Designing a nanobody against a YdhG-like protein from Methanobacterium

How do you grip a surface where lysines and leucines sit side by side? A lysine's charged tip is comfortable in water, while a leucine is better off buried, and a binder has to accommodate both. That is the problem on this stretch of helices and loops in a YdhG-like domain-containing protein from Methanobacterium.

The target: MKKLPLRVDVQEYLTSYDLPQKKIALKIRKKIFDIDSDLDEEIKWNNLTYRKKRPLFGIVIHKNHINLEFWQGTLLKDPDNLIEGTGKKIRHYKIRHYKIRNEDDINIHLEDFIKQAISLDSKP

The starting nanobody: QVQLQESGGGLVQAGGSLKLSCTASGLTDDDYSMGWFRQIARKKREFVASIVVGYPYTNYLDSVKGRFIISRDDAKNTLYLQMNSLKPEDTAVYYCAATEVDFLAGSESDFEYWGQGTQVTVSS

Predicted structure:
């Protein structure tokens, strides 16, 4: 597996966070790029955000957990009811999230939601 | 279980050199960072140097920069600290530390795993 370049701005952003959240955020970030190495990453609204044509998802770090927020979260197939939130309004997007409390939540379900979100971006 | 074992400490005259070693076992991730800390008697542990394994990025405490060189032998899974031009104020217990993320660390709270320490005593 190819190592990601260390981005100085991402390193500086994460300096204010402690373990375990810093570690978990970095592992989610690596999983995202393992799935799609062409995603555009930006630090926006004090979060790590990811887009291709559209905003797709963001890593939102809280004191005791991390939310991976999906900007088309209401369109994700979720038979096991793992996605939370009511579909918060930001213009045309209804945001829902997958909650990560520990490294065990970085699993095949999270991977599937990321893949679904990327697939939605290819639609007109 | 991650285990770190330091070696190479001892008594040395001021102006002399020592090379510390730290062997790591039980690391399960390809992404990790390692570092050296020291504890001068009756003081809190202070950062000395760190490296992001697999990258050329290193970080040093200002007072040791130019005198100490952190390095790693990937084949032996061993971290080193070459300490040159030693001064009595370098007398401390030196600890190896590691964390399973690619982050250029500079703080005690950045590291998950710790060795037992090795004593370095610099006499005048």
């Amino acid at each position: 597996m190819k190592k990601l370049p260390l981005r100085v701005d991402v390193q500086e952003y994460l300096t204010s966070y402690d373990l375990p959240q810093k570690k978990i955020a970095l592992k989610i970030r690596k999983k995202i790029f393992d799935i799609d190495s062409d995603l555009d990453e930006e630090i926006k609204w004090n979060n790590l955000t990811y887009r291709k044509k559209r905003p797709l998802f963001g890593i939102v770090i809280h004191k005791n957990h991390i939310n991976l927020e999906f900007w088309q979260g209401t369109l994700l197939k979720d038979p096991d009811n793992l996605i939370e939130g009511t579909g918060k309004k930001i213009r045309h997007y209804k945001i829902r999230h997958y909650k990560i409390r520990n490294e065990d939540d970085i699993n095949i379900h999270l991977e599937d939601f990321i893949k679904q979100a990327i697939s939605l971006d290819s639609k007109p | 279980q991650v285990q770190l074992q330091e070696s190479g400490g001892g008594l040395v005259q001021a102006g002399g050199s020592l090379k510390l070693s730290c062997t790591a076992s039980g690391l399960t991730d390809d992404d990790y960072s390692m570092g050296w800390f020291r504890q001068i008697a009756r003081k809190k542990r202070e950062f000395v140097a760190s490296i992001v394994v697999g990258y050329p990025y290193t970080n040093y405490l200002d007072s040791v920069k130019g005198r100490f060189i952190i390095s790693r032998d990937d084949a032996k899974n061993t971290l080193y600290l070459q300490m040159n031009s030693l001064k009595p104020e370098d007398t401390a217990v030196y600890y190896c530390a590691a964390t399973e993320v690619d982050f250029l660390a500079g703080s005690e709270s950045d590291f998950e795993y710790w060795g037992q320490g090795t004593q370095v005593t610099v006499s005048s």

Residues are numbered sequentially along each chain, not by an antibody scheme. Every structure and binding effect here is computed, not measured. Each candidate carries replacements in the nanobody and is compared with the incumbent, the best design so far.

1. Is V101I good or bad for predicted binding? Val101, in CDR3, rests against the target's Lys23 and Leu26. Neither good nor bad. Isoleucine keeps those contacts and also reaches Lys22, but the extra carbon brings no clear benefit, so valine stays.

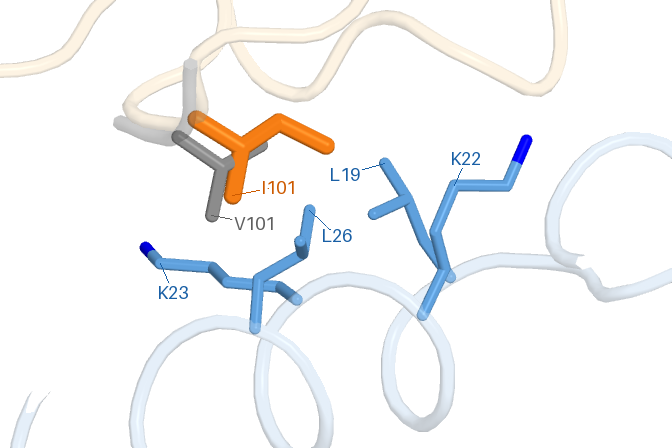
V101I beside target Lys22, Lys23 and Leu26, with the old side chain gray, the new one orange and the target's residues blue. These views use one predicted model apiece and draw its polar contacts as dashes; the text goes by what most predictions agree on, which may be fewer bonds.

2. Is the target predicted to be bound less tightly after Y55W and T99M together? Tyr55, in CDR2, lies against target Lys3 and Leu6 and hydrogen-bonds to the backbone of Leu4, while Thr99, in CDR3, only grazes Leu19. Yes, less tightly. The candidate has no reliable modelled placement, and this pair alone cannot tell us which replacement is responsible.

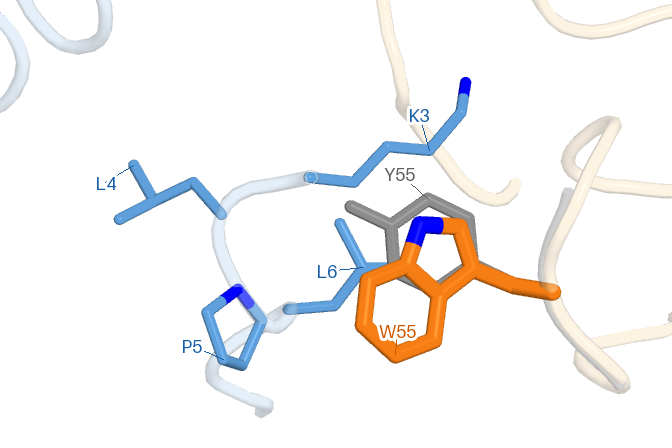
Y55W with target Lys3, Leu4, Pro5 and Leu6.

3. For predicted binding, is E112Y an upgrade or a downgrade? Glu112, in CDR3, touches target Leu19 and Lys23 and forms a salt bridge with that lysine. A steep downgrade. No dependable pose emerges. Tyrosine removes the negative charge and adds a ring, and losing the salt bridge is a likely part of the cost.

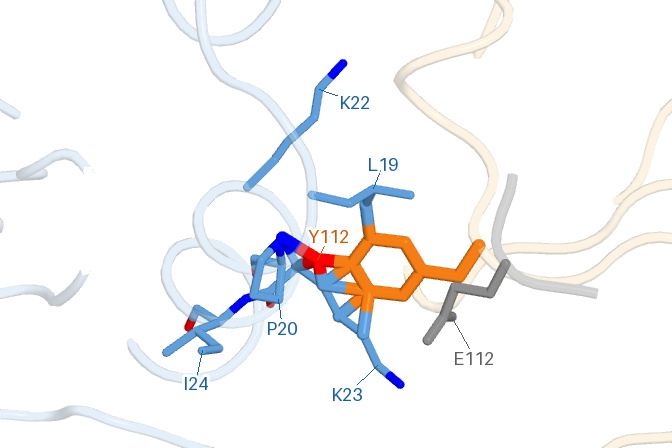
E112Y near target Leu19, Lys22 and Lys23.

4. How does T99M alone stack up against the incumbent on predicted binding? Thr99 sits at the very edge of target Leu19. Roughly level. Methionine also just brushes the leucine, and the nanobody's Asp102 loses its backbone hydrogen bond to target Gln11. Threonine stays, and the result points to tryptophan at 55 as the likelier trouble in the earlier pair.

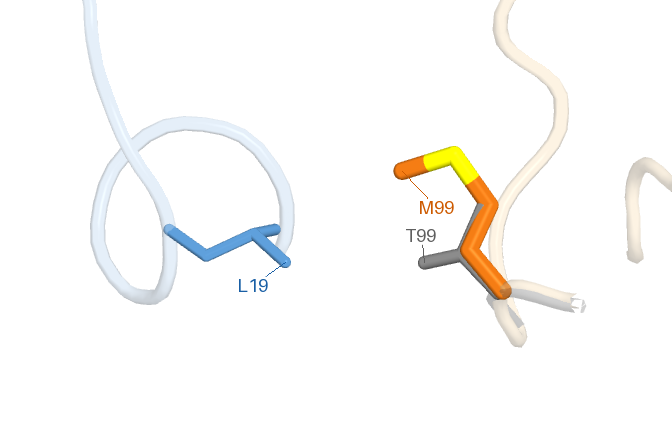
T99M next to target Leu19.

5. Does the prediction call L104Y good or bad for binding? Leu104, in CDR3, makes a backbone hydrogen bond to target Gln11. Neither. Tyrosine keeps the bond, which does not need a particular side chain, and adds packing against Gln11 to little effect. Leucine remains.

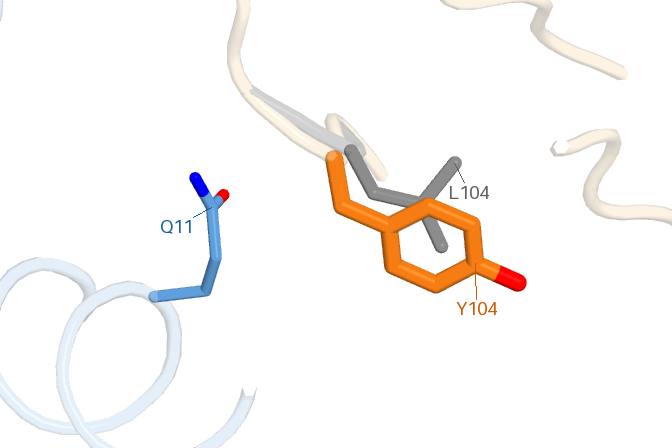
L104Y beside target Gln11.

6. Should we expect a looser hold on the target after F103L? Phe103, in CDR3, spreads across target Gln11, Leu14, Thr15, Lys22 and Leu26. No, a tighter one, and this candidate becomes the incumbent. Leu103 packs only against Lys22, while its neighbor Leu104 now settles onto Gln11. The nanobody also loses Asp30's backbone hydrogen bond to Lys3 and Glu100's salt bridge to Lys23. The contacts do not readily explain the gain, though a smaller side chain may let the loop seat more comfortably.

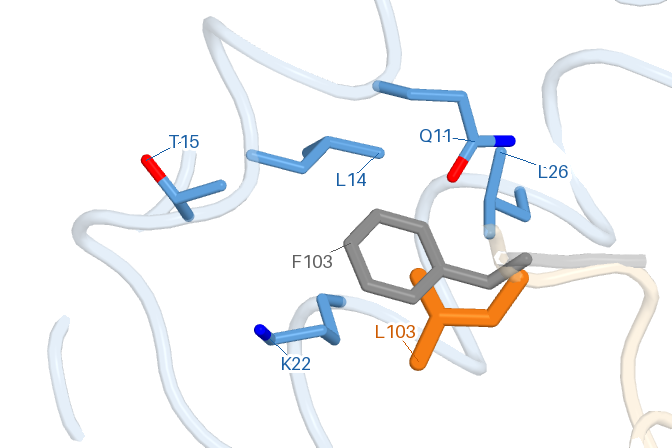
F103L among target Gln11, Leu14, Thr15, Lys22 and Leu26.

7. Is T99V a predicted upgrade or downgrade for binding? Thr99 has so far made only glancing contact with target Leu19. An upgrade, and it is carried forward. Valine packs properly against the leucine. It has threonine's branched shape with a methyl in place of the hydroxyl, and since methionine did not help earlier, compact shape probably matters along with greasiness.

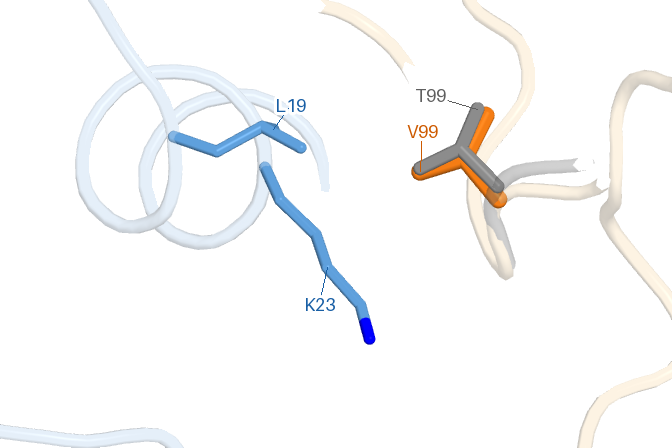
T99V with target Leu19 and Lys23.

8. Where does a candidate with V52Y and D102E stand against the incumbent on modelled binding? Val52, in CDR2, packs against target Leu6, and Asp102, in CDR3, has a salt bridge to Lys3 and a backbone hydrogen bond to Gln11. Far behind it. Both new residues keep those interactions, but the nanobody's Tyr55 loses touch with Leu6. Crowding by the larger side chains is plausible, although the contacts hardly account for so large a drop and neither replacement is tested alone.

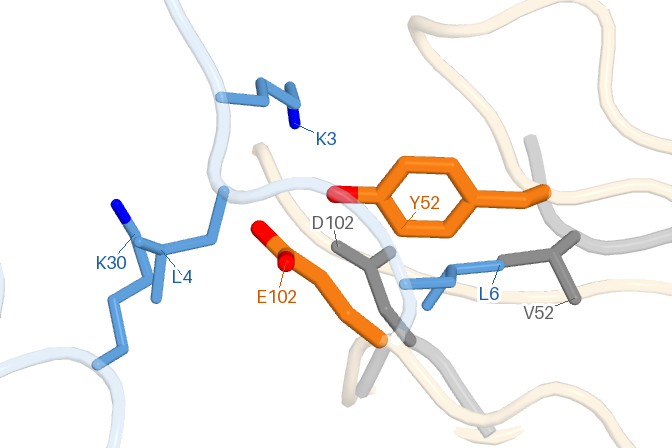
V52Y and D102E near target Lys3, Leu4, Leu6 and Lys30.

9. Good or bad for predicted binding: V101L with D102Y? Val101 leans on target Lys23 and Leu26, and Asp102 links to Lys3 and Gln11. Very bad. The candidate finds no convincing position on the target. Tyrosine cannot replace the salt bridge to Lys3, which makes it a natural suspect, but leucine's different branching could also contribute.

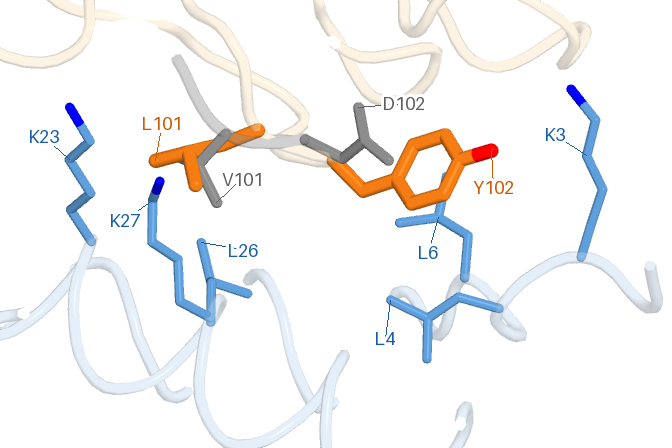
V101L and D102Y with target Lys3, Leu6, Lys23 and Leu26.

10. Will the target be held less tightly in the model after E112W? In the incumbent, Glu112 both lies against target Lys23 and pairs with its charge. Yes, much less tightly. As with tyrosine, there is no trustworthy pose. The acid probably matters, though with only large aromatics tried here, lost charge and added bulk cannot be separated.

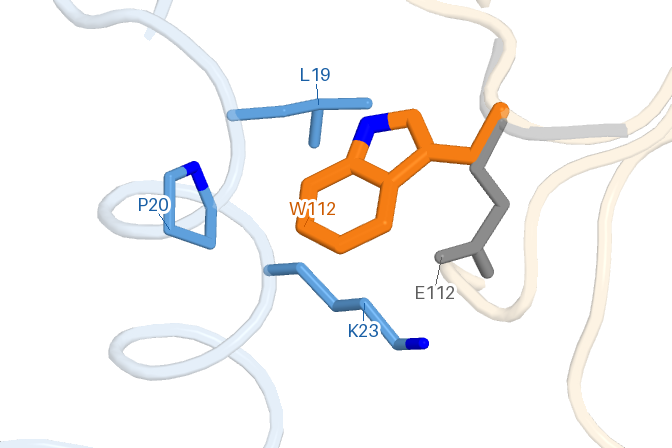
E112W, laid onto the earlier design's pose, near target Leu19, Pro20 and Lys23.

11. For computed binding, is L103Y an upgrade or a downgrade? Leu103 now sits against target Lys22 and Leu26. A downgrade. Tyrosine keeps both, reaches Gln11 and hydrogen-bonds to Lys22, yet the nanobody's Leu104 no longer packs on Gln11. Leucine has now beaten both phenylalanine and tyrosine, which suggests that a ring here gets in its neighbor's way.

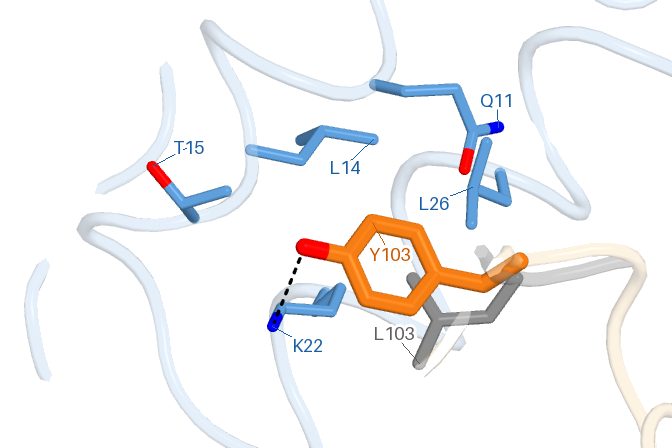
L103Y among target Gln11, Thr15, Lys22 and Leu26.

12. How does Y55F compare with the incumbent on predicted binding? Tyr55 covers target Lys3, Leu4 and Leu6, with its hydrogen bond to the Leu4 backbone. Roughly level. Phenylalanine gives up that bond and packs against Lys3, Pro5 and Leu6. The hydroxyl seems dispensable, but removing it gains nothing clear, so the incumbent stands.

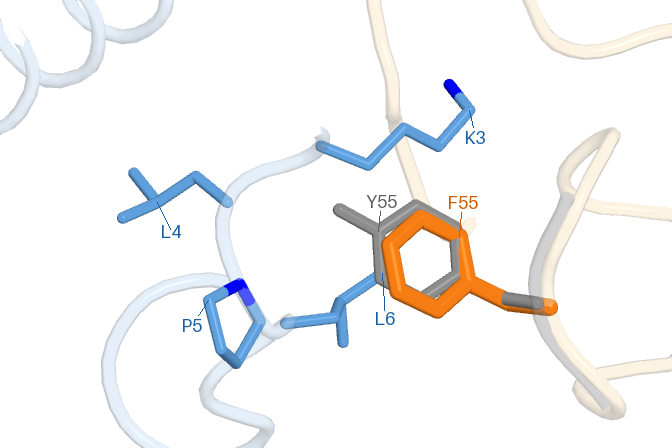
Y55F against target Lys3, Leu4, Pro5 and Leu6.

13. Is D110T expected to be good or bad for binding? Asp110, in CDR3, forms a salt bridge with target Lys22. Bad, by a wide margin. Threonine only skims Leu19 and Lys22. Because it is close to aspartate in size, the missing charge is the likeliest explanation.

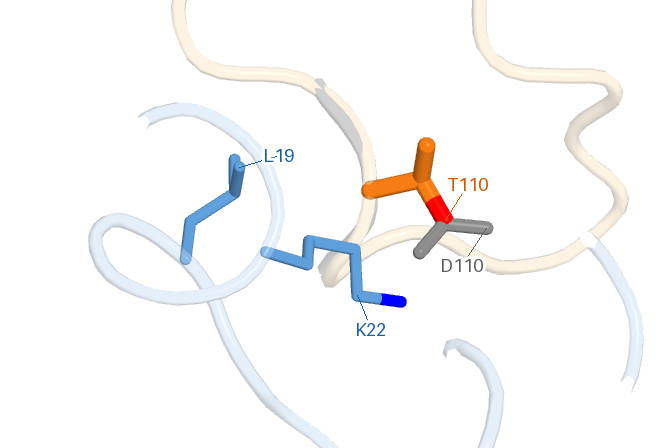
D110T beside target Leu19 and Lys22.

14. Does predicted binding weaken after Y55H and S107K? Tyr55 still lies along target Lys3, Leu4 and Leu6, while Ser107, in CDR3, has no lasting contact with the target. No, it strengthens, and both replacements enter the incumbent. His55 packs against Lys3 and Pro5, and the nanobody's Tyr57 gains contact with target Val8. Lys107 makes a salt bridge to target Asp18, though it also comes near the like charge of Lys22. The new bridge or the smaller ring could be helping, and neither can take the credit alone.

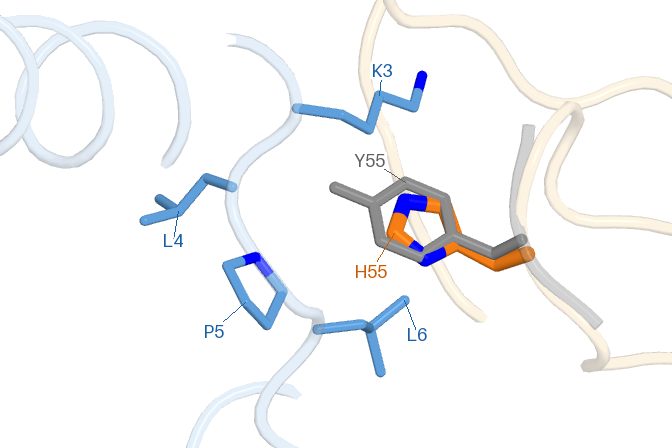
Y55H with target Lys3, Leu4, Pro5 and Leu6.

15. Is D110M an upgrade or a downgrade in predicted binding? Asp110 is still paired with target Lys22. A severe downgrade, with no credible pose. A polar replacement and a greasy one have now both fared badly here, which strengthens the case that the negative charge is what counts.

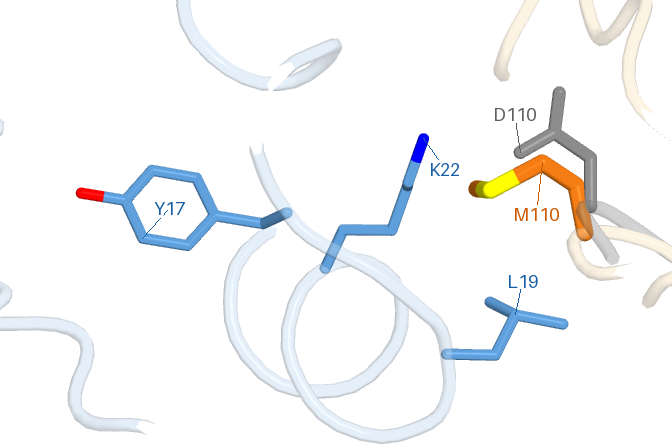
D110M, laid onto the earlier design's pose, near target Tyr17, Leu19 and Lys22.

The best design overall carries Y55H, T99V, F103L and S107K. Its predicted binding is far better than the starting nanobody's, and its interface is modelled with moderate confidence.

Its sequence: QVQLQESGGGLVQAGGSLKLSCTASGLTDDDYSMGWFRQIARKKREFVASIVVGHPYTNYLDSVKGRFIISRDDAKNTLYLQMNSLKPEDTAVYYCAAVEVDLLAGKESDFEYWGQGTQVTVSS

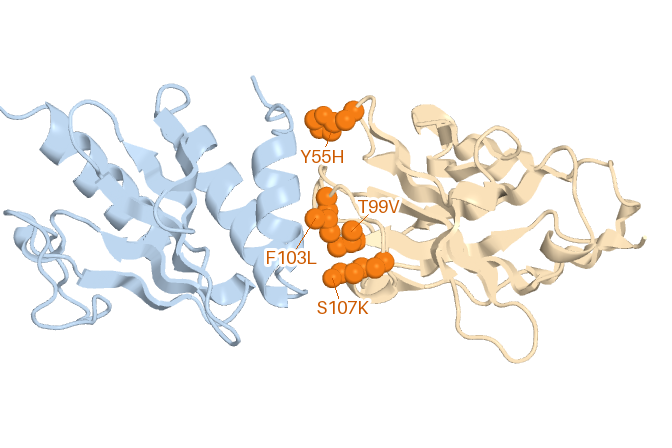
The final complex, with the target pale blue, the nanobody pale orange and the side chains that differ from the start as orange spheres.

So what does this target want? The predictions favor acids facing its lysines, most clearly the nanobody's Asp110 against Lys22 and Glu112 against Lys23. Asp102 pairs with Lys3 and is worth keeping, though it was only changed alongside other residues. Asp29 and Asp31 in CDR1 add untested salt bridges to Lys27, Lys3 and Lys30.

Among these charges, the predictions favor compact hydrophobic side chains: valine at 99 against target Leu19, valine or isoleucine at 101 against Lys23 and Leu26, and leucine at 103 against Lys22 and Leu26. Position 104 holds Gln11 through its backbone and accepts leucine or tyrosine. Histidine at 55, over Lys3 and Pro5, and lysine at 107, reaching Asp18, are favored as a pair.

Avoid neutral replacements at 110 and aromatic rings at 103 or 112. Be wary of tryptophan at 55 and of the combinations that enlarge 102 together with 52 or 101. On this surface, touching more of the target does not reliably improve predicted binding.